The target is a DUF3168 domain-containing protein from Actinomycetes, and the binder is a nanobody; residues are numbered sequentially along each chain as shown.

Target sequence: MNTAREPFAHDAVLVLDPDGDENAPGGAITVALCGSWTHEPPCPLAPHHTRVHRHGSEVVLRLLFAADPADEPRVRRLVDDVLARGWGDTPEGSRTTWQLIESGPSPVDFAEQDHAQRLTRS

Starting nanobody: QVQLQESGGGLVQPGGSLRLSCAASGLTSSVKYVGWFRQAPGKEREFVAMIRVKLGSTDYADSVKGRFTISRDNGKNTVYLQMDSLKPEDTAVYYCAAGVNIRLHYSDKEAYDSWGQGTQVTVSS

Predicted structure:
Amino acid sequence: MNTAREPFAHDAVLVLDPDGDENAPGGAITVALCGSWTHEPPCPLAPHHTRVHRHGSEVVLRLLFAADPADEPRVRRLVDDVLARGWGDTPEGSRTTWQLIESGPSPVDFAEQDHAQRLTRS
Amino acid sequence: QVQLQESGGGLVQPGGSLRLSCAASGLTSSVKYVGWFRQAPGKEREFVAMIRVKLGSTDYADSVKGRFTISRDNGKNTVYLQMDSLKPEDTAVYYCAAGVNIRLHYSDKEAYDSWGQGTQVTVSS
């Protein structure tokens, strides 16, 4: 646990291949931040949670993460880099591809405050 | 800061058409999406349509699908709402709104950071 952690939010708009797994971008983020999908202890750099909303080929992704404020820029760069890469593999080896349209920071929503605080204690 | 100005409202007969404009000024490069909302007397402000600036993708409330079209002018900071086959139920003050953060729930008014003053649309026989 890192008592200095604060909650942050980061959003993205992606165009996903029609057969792609809408959860693949979130999986790619987890690998980039934590190194794997395994059930190891919470991600030491940034405990996080992703949510997606798919509307046709468009996917809106919202990342909540907890990090030491000094690490915030690093977390955001890792996220943007993996999303810009435009692909992610499942543990089974299937590849999903996408086009990153835009991404960036956003405020944590009021409705998310309890979840966001739980992430800071992970 | 982004400023928004609606225009194009008026009185029209049922089955008629109107085209609303939403002109944006100020920090327009920060705008991620533009939405139209409407508020009939005695009702809450409700979502009508949205367009994402970069992708150009759109969404519509079920009540206006197939009748209304949101679009934008690539060379100007203007978004349009073409309203065809107007019904008395479409009578309302129409507001445009701009969001500067990407949001999951763009049909919620809380997802928008700047609002116009509104333009009246009246559909009456």

Every structure and every effect on binding described here comes from computer prediction; none has been measured in the laboratory.

## Trial 1: K32E

The first substitution, K32E, swaps a positive side chain for a negative one in the binder's CDR1. It is computed to be highly unfavorable, so the starting design remains the reference. In that design, the binder's Lys32 forms a salt bridge with Glu102 of the target. With glutamate at position 32, the model no longer places the binder reliably, so no new contacts can be read. The likely reason is charge: an attraction to Glu102 becomes a repulsion.

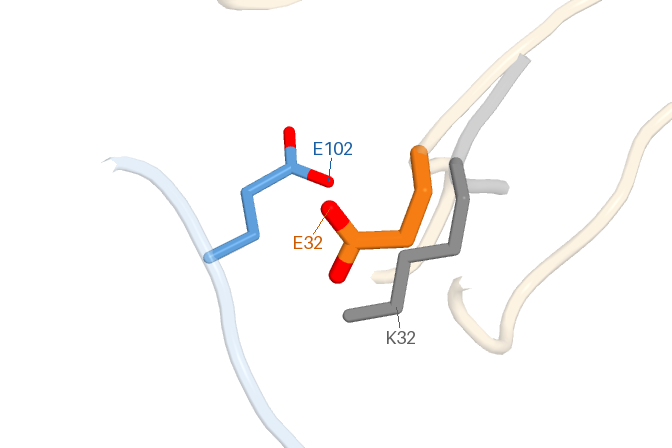
Close-up of K32E, with the old side chain in gray, the new one in orange and the target's Glu102 in blue. In every panel, a dashed line is a polar contact in that particular model; only those that persist from model to model count as bonds in the text.

## Trial 2: L104N

L104N replaces a greasy side chain with a polar one in the binder's CDR3. It is predicted to be strongly advantageous, and it becomes part of the reference. Leu104 packs against Arg51, Val60 and Arg62 of the target, whereas Asn104 packs against His53 and Val60. The gain comes despite losses elsewhere: the binder's Lys32 gives up its salt bridge with target Glu102, and its Ile102 no longer packs on target Val13. Asparagine probably suits this patch better because the target surface here is largely polar, with histidine and arginine side chains around a single valine.

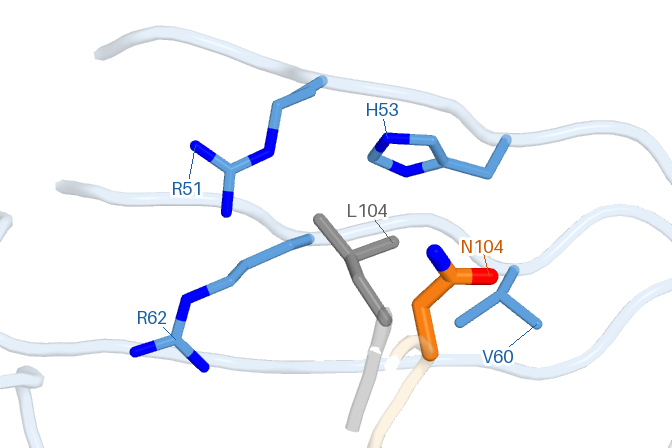
Close-up of L104N beside the target's Arg51, His53, Val60 and Arg62.

## Trial 3: K54N

K54N shortens a CDR2 side chain and removes its charge. The change is predicted to be severely damaging, and the reference stays as it was. There, the binder's Lys54 packs against Ile101 and Glu102 on a strand of the target. The model finds no dependable placement for the Asn54 variant. Asparagine is shorter than lysine and carries no positive charge to offer Glu102, so it is plausibly a poor stand-in on both counts.

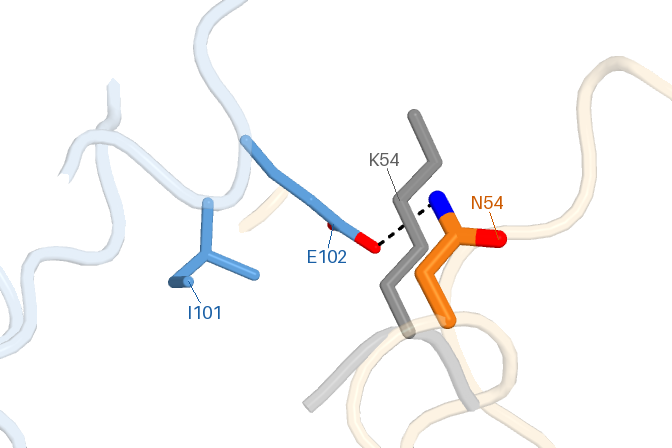
Close-up of K54N beside the target's Ile101 and Glu102.

## Trial 4: R52N and R103N

Two arginines of the binder become asparagine together: R52N in CDR2 and R103N in CDR3. The pair is computed to be very unfavorable and is not kept. In the reference, Arg52 packs on target Val13 and forms a salt bridge with target Glu58. Arg103 forms a salt bridge with target Asp109, although it also lies near target Arg62, which has the same charge. Neither asparagine is placed with confidence. Losing two positive charges that face acidic residues is a reasonable explanation, but this trial cannot say which loss matters more.

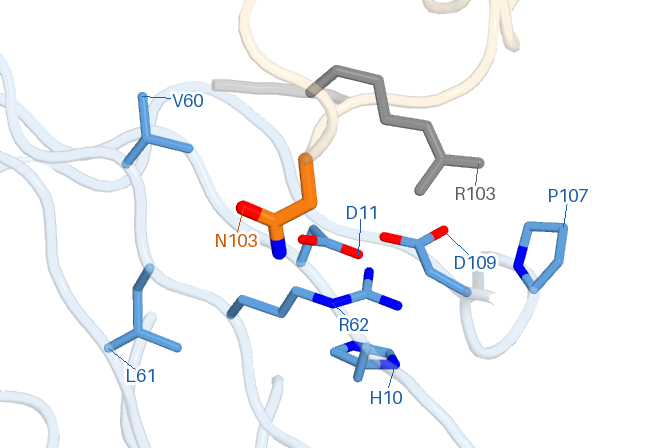
Close-up of R103N, laid onto the earlier design's pose, near the target's Asp11, Arg62, Pro107 and Asp109.

## Trial 5: I102Y

I102Y puts a larger, aromatic side chain with a hydroxyl group in the binder's CDR3. It is predicted to be strongly damaging, leaving the reference in place. Ile102 packs among four target residues, Asp11, Ala12, Glu102 and Ser103, so it is well surrounded. The tyrosine variant gives no trustworthy arrangement at the interface. Size is the likeliest problem, since a bulky ring may not fit where isoleucine does.

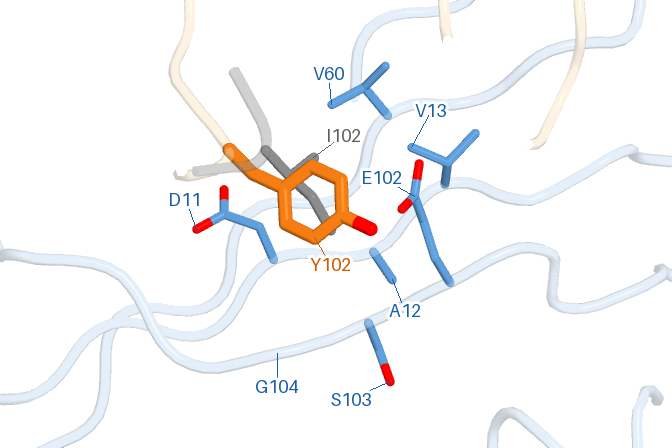
Close-up of I102Y, laid onto the earlier design's pose, with the target's Asp11, Ala12, Glu102 and Ser103 among the residues drawn.

## Trial 6: H105E

H105E introduces a negative charge in the binder's CDR3, next to Asn104. It is computed to be favorable, a plain gain, and the reference now carries it. His105 has no lasting contact with the target, while Glu105 forms a salt bridge with Arg51. The substitution therefore seems to turn an idle position into a useful one by matching the positive charge of a nearby target residue.

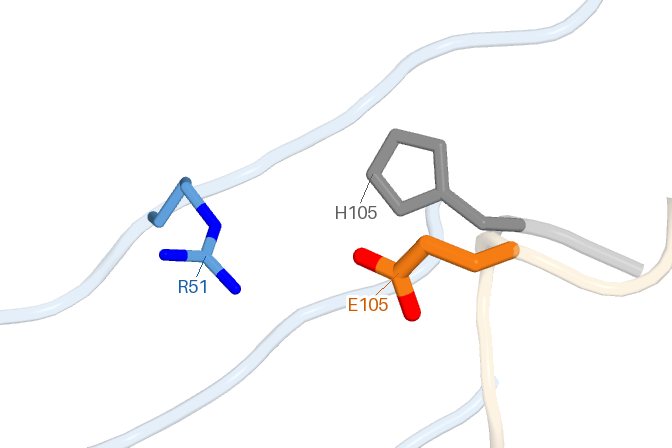
Close-up of H105E beside the target's Arg51.

## Trial 7: N104I

N104I returns a hydrophobic side chain to position 104 of the binder, this time a branched one. It is predicted to be highly damaging, and the reference keeps asparagine. The contacts alone would suggest otherwise. Asn104 packs on target His53 and Val60 and hydrogen-bonds to target His55; Ile104 packs on five target residues, Arg51, Val52, His53, Val60 and Arg62. The binder's Arg52, Lys54 and Asp59 also pick up contacts. What disappears is the hydrogen bond to His55. As with leucine earlier, a side chain that cannot hydrogen-bond appears to be a poor match for this polar patch, however much surface it covers.

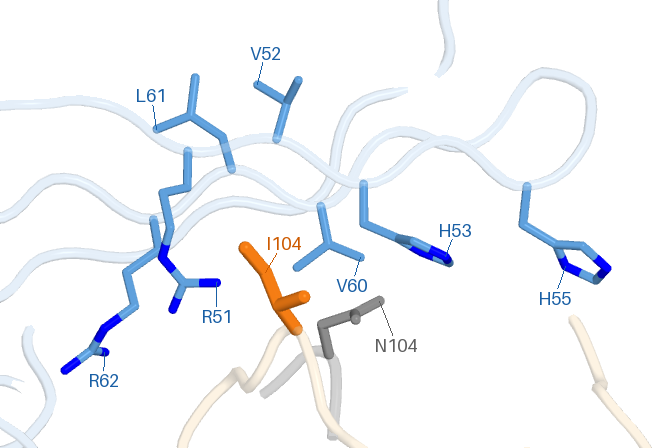
Close-up of N104I, with the target's Arg51, His53, His55, Val60 and Arg62 among the residues drawn.

## Trial 8: S57K

S57K replaces a small CDR2 side chain with a long, positively charged one. It is computed to be strongly unfavorable, and the reference does not change. The binder's Ser57 hydrogen-bonds to Glu58 of the target. Lysine might be expected to pair with that glutamate, yet the model cannot position the variant with any certainty. Opposite charge is evidently not enough here; the extra length may be hard to accommodate.

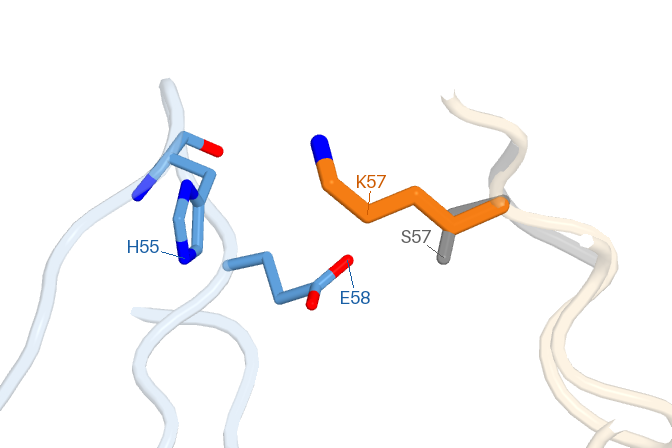
Close-up of S57K, laid onto the earlier design's pose, beside the target's His55 and Glu58.

## Trial 9: K54R

K54R keeps the positive charge in the binder's CDR2 but changes the shape of the side chain. It is predicted to be damaging, by a clear but not a large margin, so lysine stays in the reference. Lys54 packs on target Ile101 and Glu102. Arg54 still packs on Glu102 and gains a hydrogen bond from its side chain to the backbone of Ile101, but it loses its packing against the Ile101 side chain. That hydrophobic contact may be worth more than the hydrogen bond replacing it.

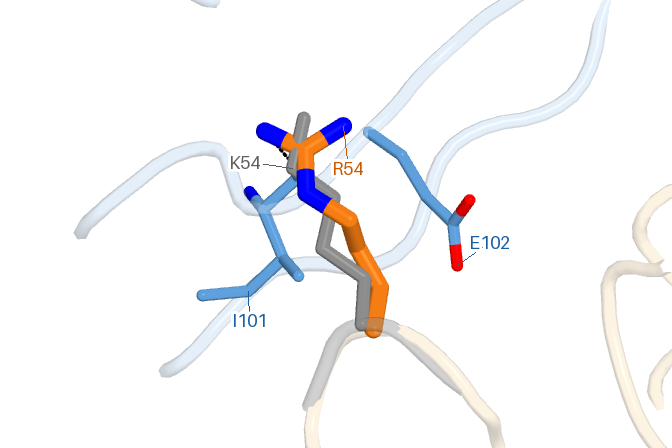
Close-up of K54R beside the target's Ile101 and Glu102.

## Trial 10: V34Y and A111L

Two substitutions enter together, V34Y in the binder's CDR1 and A111L in its CDR3, both to larger side chains. The pair is computed to be favorable, a plain improvement, and both changes join the reference. Neither Val34 nor Tyr34 touches the target in a lasting way. Ala111 makes no consistent contact either, and Leu111 only grazes target Asp109. The contacts therefore do not explain the gain, and nothing here shows which substitution is responsible.

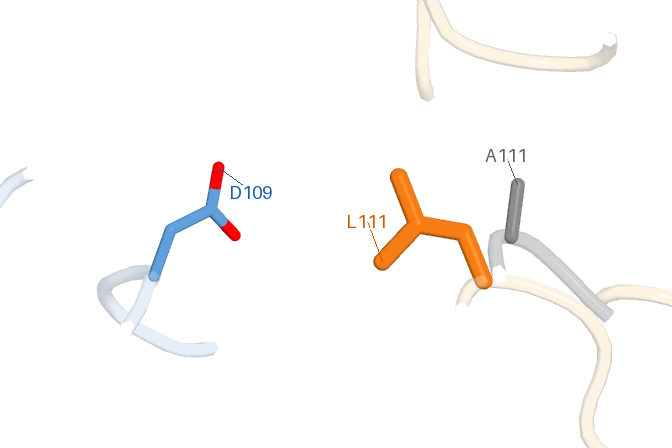
Close-up of A111L beside the target's Asp109.

## Trial 11: R52E

R52E reverses the charge at position 52 in the binder's CDR2. It is predicted to be severely damaging, and the reference holds. Arg52 packs on target Val13 and forms a salt bridge with target Glu58. No reliable pose emerges with Glu52, which is unsurprising if two negative side chains are made to face each other.

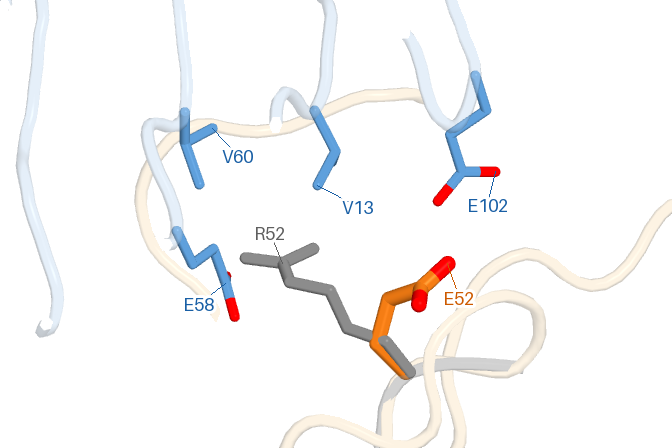
Close-up of R52E, laid onto the earlier design's pose, beside the target's Val13, Glu58, Val60 and Glu102.

## Trial 12: S57L

S57L places a hydrophobic side chain where the binder's CDR2 has a small polar one. It is computed to be highly unfavorable and is not adopted. Ser57 hydrogen-bonds to target Glu58, something a leucine side chain cannot do, and the model's placement of the variant is too uncertain to interpret. Like the lysine tried here before, leucine is also much larger than serine, so size may again contribute.

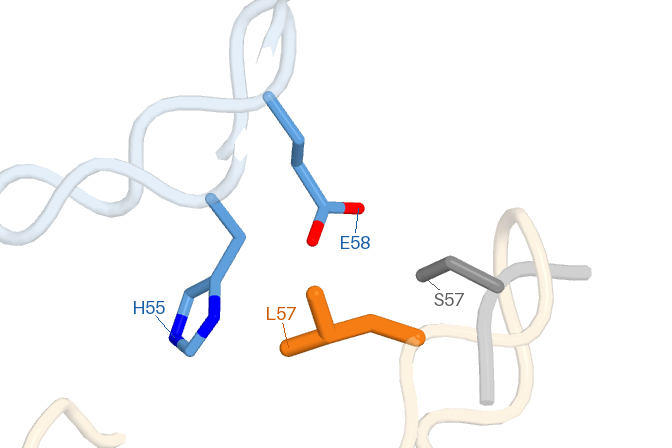
Close-up of S57L beside the target's His55 and Glu58.

## Trial 13: R52K

R52K is the gentlest change at this CDR2 position, since the positive charge is kept. Even so, it is predicted to be strongly damaging, and Arg52 remains in the reference. The salt bridge with target Glu58 and the packing on target Val13 belong to arginine; with Lys52, the interface is not predicted confidently. Charge alone does not seem to suffice, and arginine's larger, flatter end group may be what this spot needs.

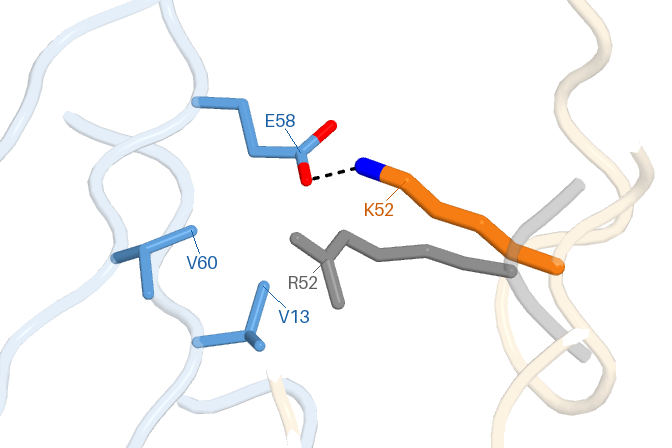
Close-up of R52K beside the target's Val13, Glu58 and Val60.

## Trial 14: L55V and N101G

This trial trims two binder side chains at once: L55V in CDR2 and N101G in CDR3. Together they are computed to be very unfavorable, and the reference is retained. Leu55 packs on Val15, Glu58 and Ile101 of the target, and Asn101 packs on Ser106 in a target loop. Neither replacement is placed dependably. Both are smaller and offer less surface for packing, which may explain the loss, though the two effects cannot be separated.

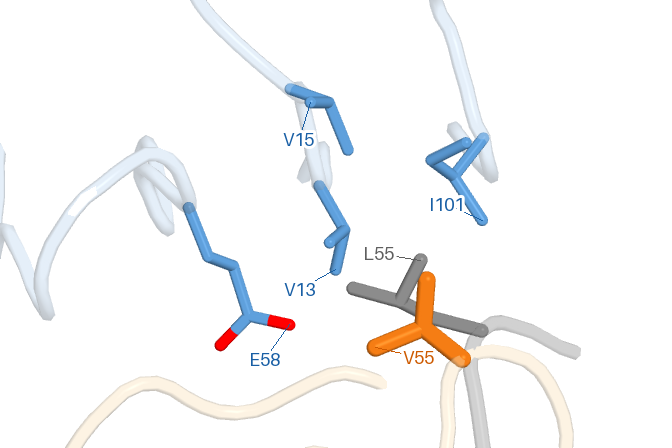
Close-up of L55V beside the target's Val13, Val15, Glu58 and Ile101.

## Trial 15: K54R and Y106L

K54R returns, now paired with Y106L in the binder's CDR3. The combination is predicted to be strongly damaging, and the reference keeps Lys54 and Tyr106. Lys54 packs on target Ile101; Arg54 instead hydrogen-bonds to that residue's backbone and packs on target Glu102. Tyr106 has only a marginal contact with target His55, and Leu106 has none. Elsewhere, the binder's Arg52 and Leu55 lose their packing on target Val13 and Val15. K54R was already unfavorable by itself in an earlier reference, so it probably contributes, but the share due to Y106L remains unknown.

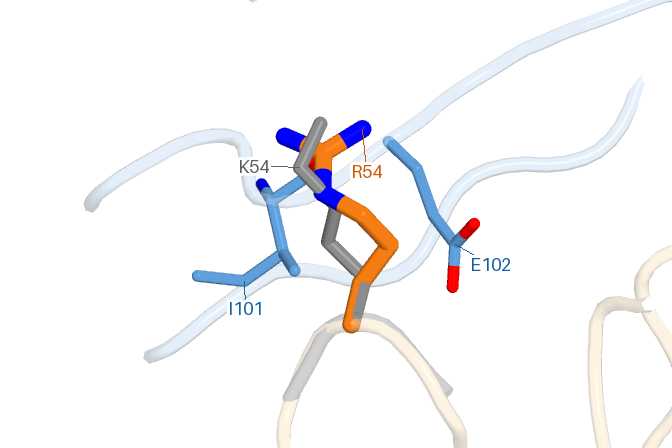
Close-up of K54R beside the target's Ile101 and Glu102.

## Trial 16: L55H and R103L

L55H makes a CDR2 position of the binder polar, while R103L makes a CDR3 position hydrophobic. The pair is computed to be highly unfavorable, so neither is kept. The binder settles differently on the target. Its new His55 packs only on target Ile101, and its backbone there hydrogen-bonds to target Glu102; the packing of Leu55 on target Val15 and Glu58 is gone. Leu103 packs on target Arg51, Val52, Val60 and Arg62 but gives up Arg103's salt bridge with Asp109. Glu105 and Tyr106 gain contacts with target His55, while Asn101, Ile102 and Asn104 each lose one. Losing the charge pair with Asp109 may weigh heavily, but the trial does not isolate it.

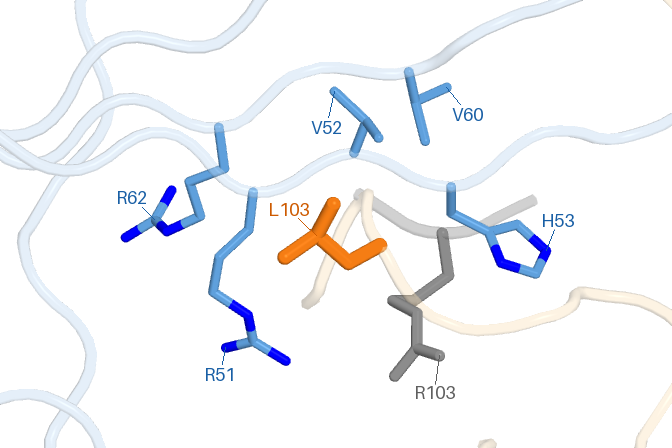
Close-up of R103L, with the old binder laid onto the new pose, beside the target's Arg51, Val52, His53, Val60 and Arg62.

## Trial 17: N104F and L111I

N104F brings an aromatic ring to the binder's CDR3, and L111I reshapes a hydrophobic side chain further along the same loop. Together they are predicted to be severely damaging, and the reference stands. Asn104 hydrogen-bonds to target His53 and His55 and packs on His53 and Val60. Phe104 keeps the packing but loses both hydrogen bonds, which fits the poor results of leucine and isoleucine here. Ile111 also loses the faint contact with target Asp109, so position 104 cannot take all the blame.

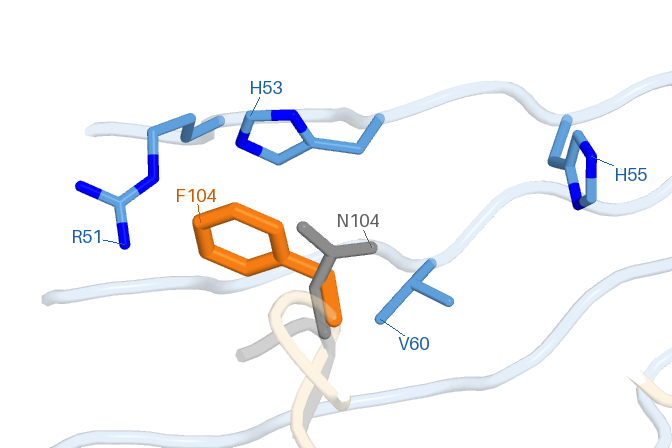
Close-up of N104F beside the target's Arg51, His53, His55 and Val60.

## The best design

The best design overall is the reference reached in trial 10, carrying L104N, H105E, V34Y and A111L. It is predicted to be far better than the starting nanobody, and its modelled interface is confident.

Final nanobody: QVQLQESGGGLVQPGGSLRLSCAASGLTSSVKYYGWFRQAPGKEREFVAMIRVKLGSTDYADSVKGRFTISRDNGKNTVYLQMDSLKPEDTAVYYCAAGVNIRNEYSDKELYDSWGQGTQVTVSS

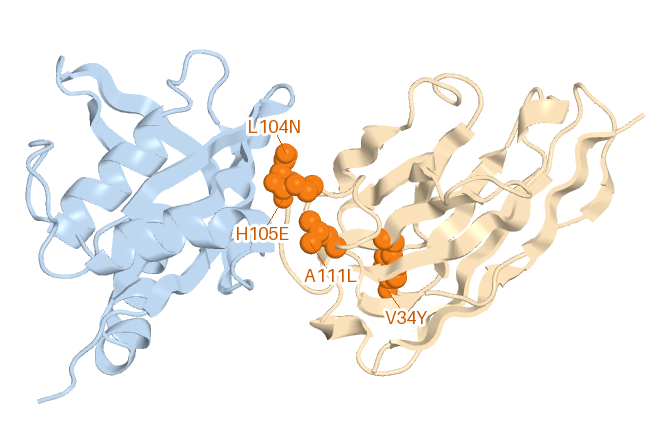
The whole final complex, with the target in pale blue, the binder in pale orange and the side chains that differ from the start as orange spheres.

## What this target wants from a binder

The predictions favor a CDR2 that meets the target's acidic and hydrophobic strand residues with specific partners. Position 52 wants arginine for target Glu58 and Val13; neither lysine nor glutamate replaces it. Position 57 wants a small side chain that can hydrogen-bond to Glu58, and both larger ones tried there do badly. Position 54 favors lysine, packed on Ile101, over arginine or asparagine. Leucine at 55 looks valuable for packing on Val15, Glu58 and Ile101, though its replacements were only tested alongside other changes.

In CDR3, position 102 favors isoleucine over the bulkier tyrosine. Position 104 wants polar asparagine near His53 and His55; leucine and isoleucine rank well below it, and phenylalanine fails in a pair. Position 105 benefits from a negative charge facing Arg51. Arginine at 103, opposite Asp109, and asparagine at 101, beside Ser106, are best kept, but with less certainty, because neither was changed alone.

Lys32 is a subtler case: reversing its charge is damaging in the starting design, yet its salt bridge is absent from the final one. The benefit of Tyr34 and Leu111 is predicted only for the pair and has no clear basis in the contacts.

Above all, the predictions advise against placing negative charge near Glu58 or Glu102, and against filling the polar patch around His53 and His55 with hydrophobic bulk. More contact there does not mean a better predicted binder.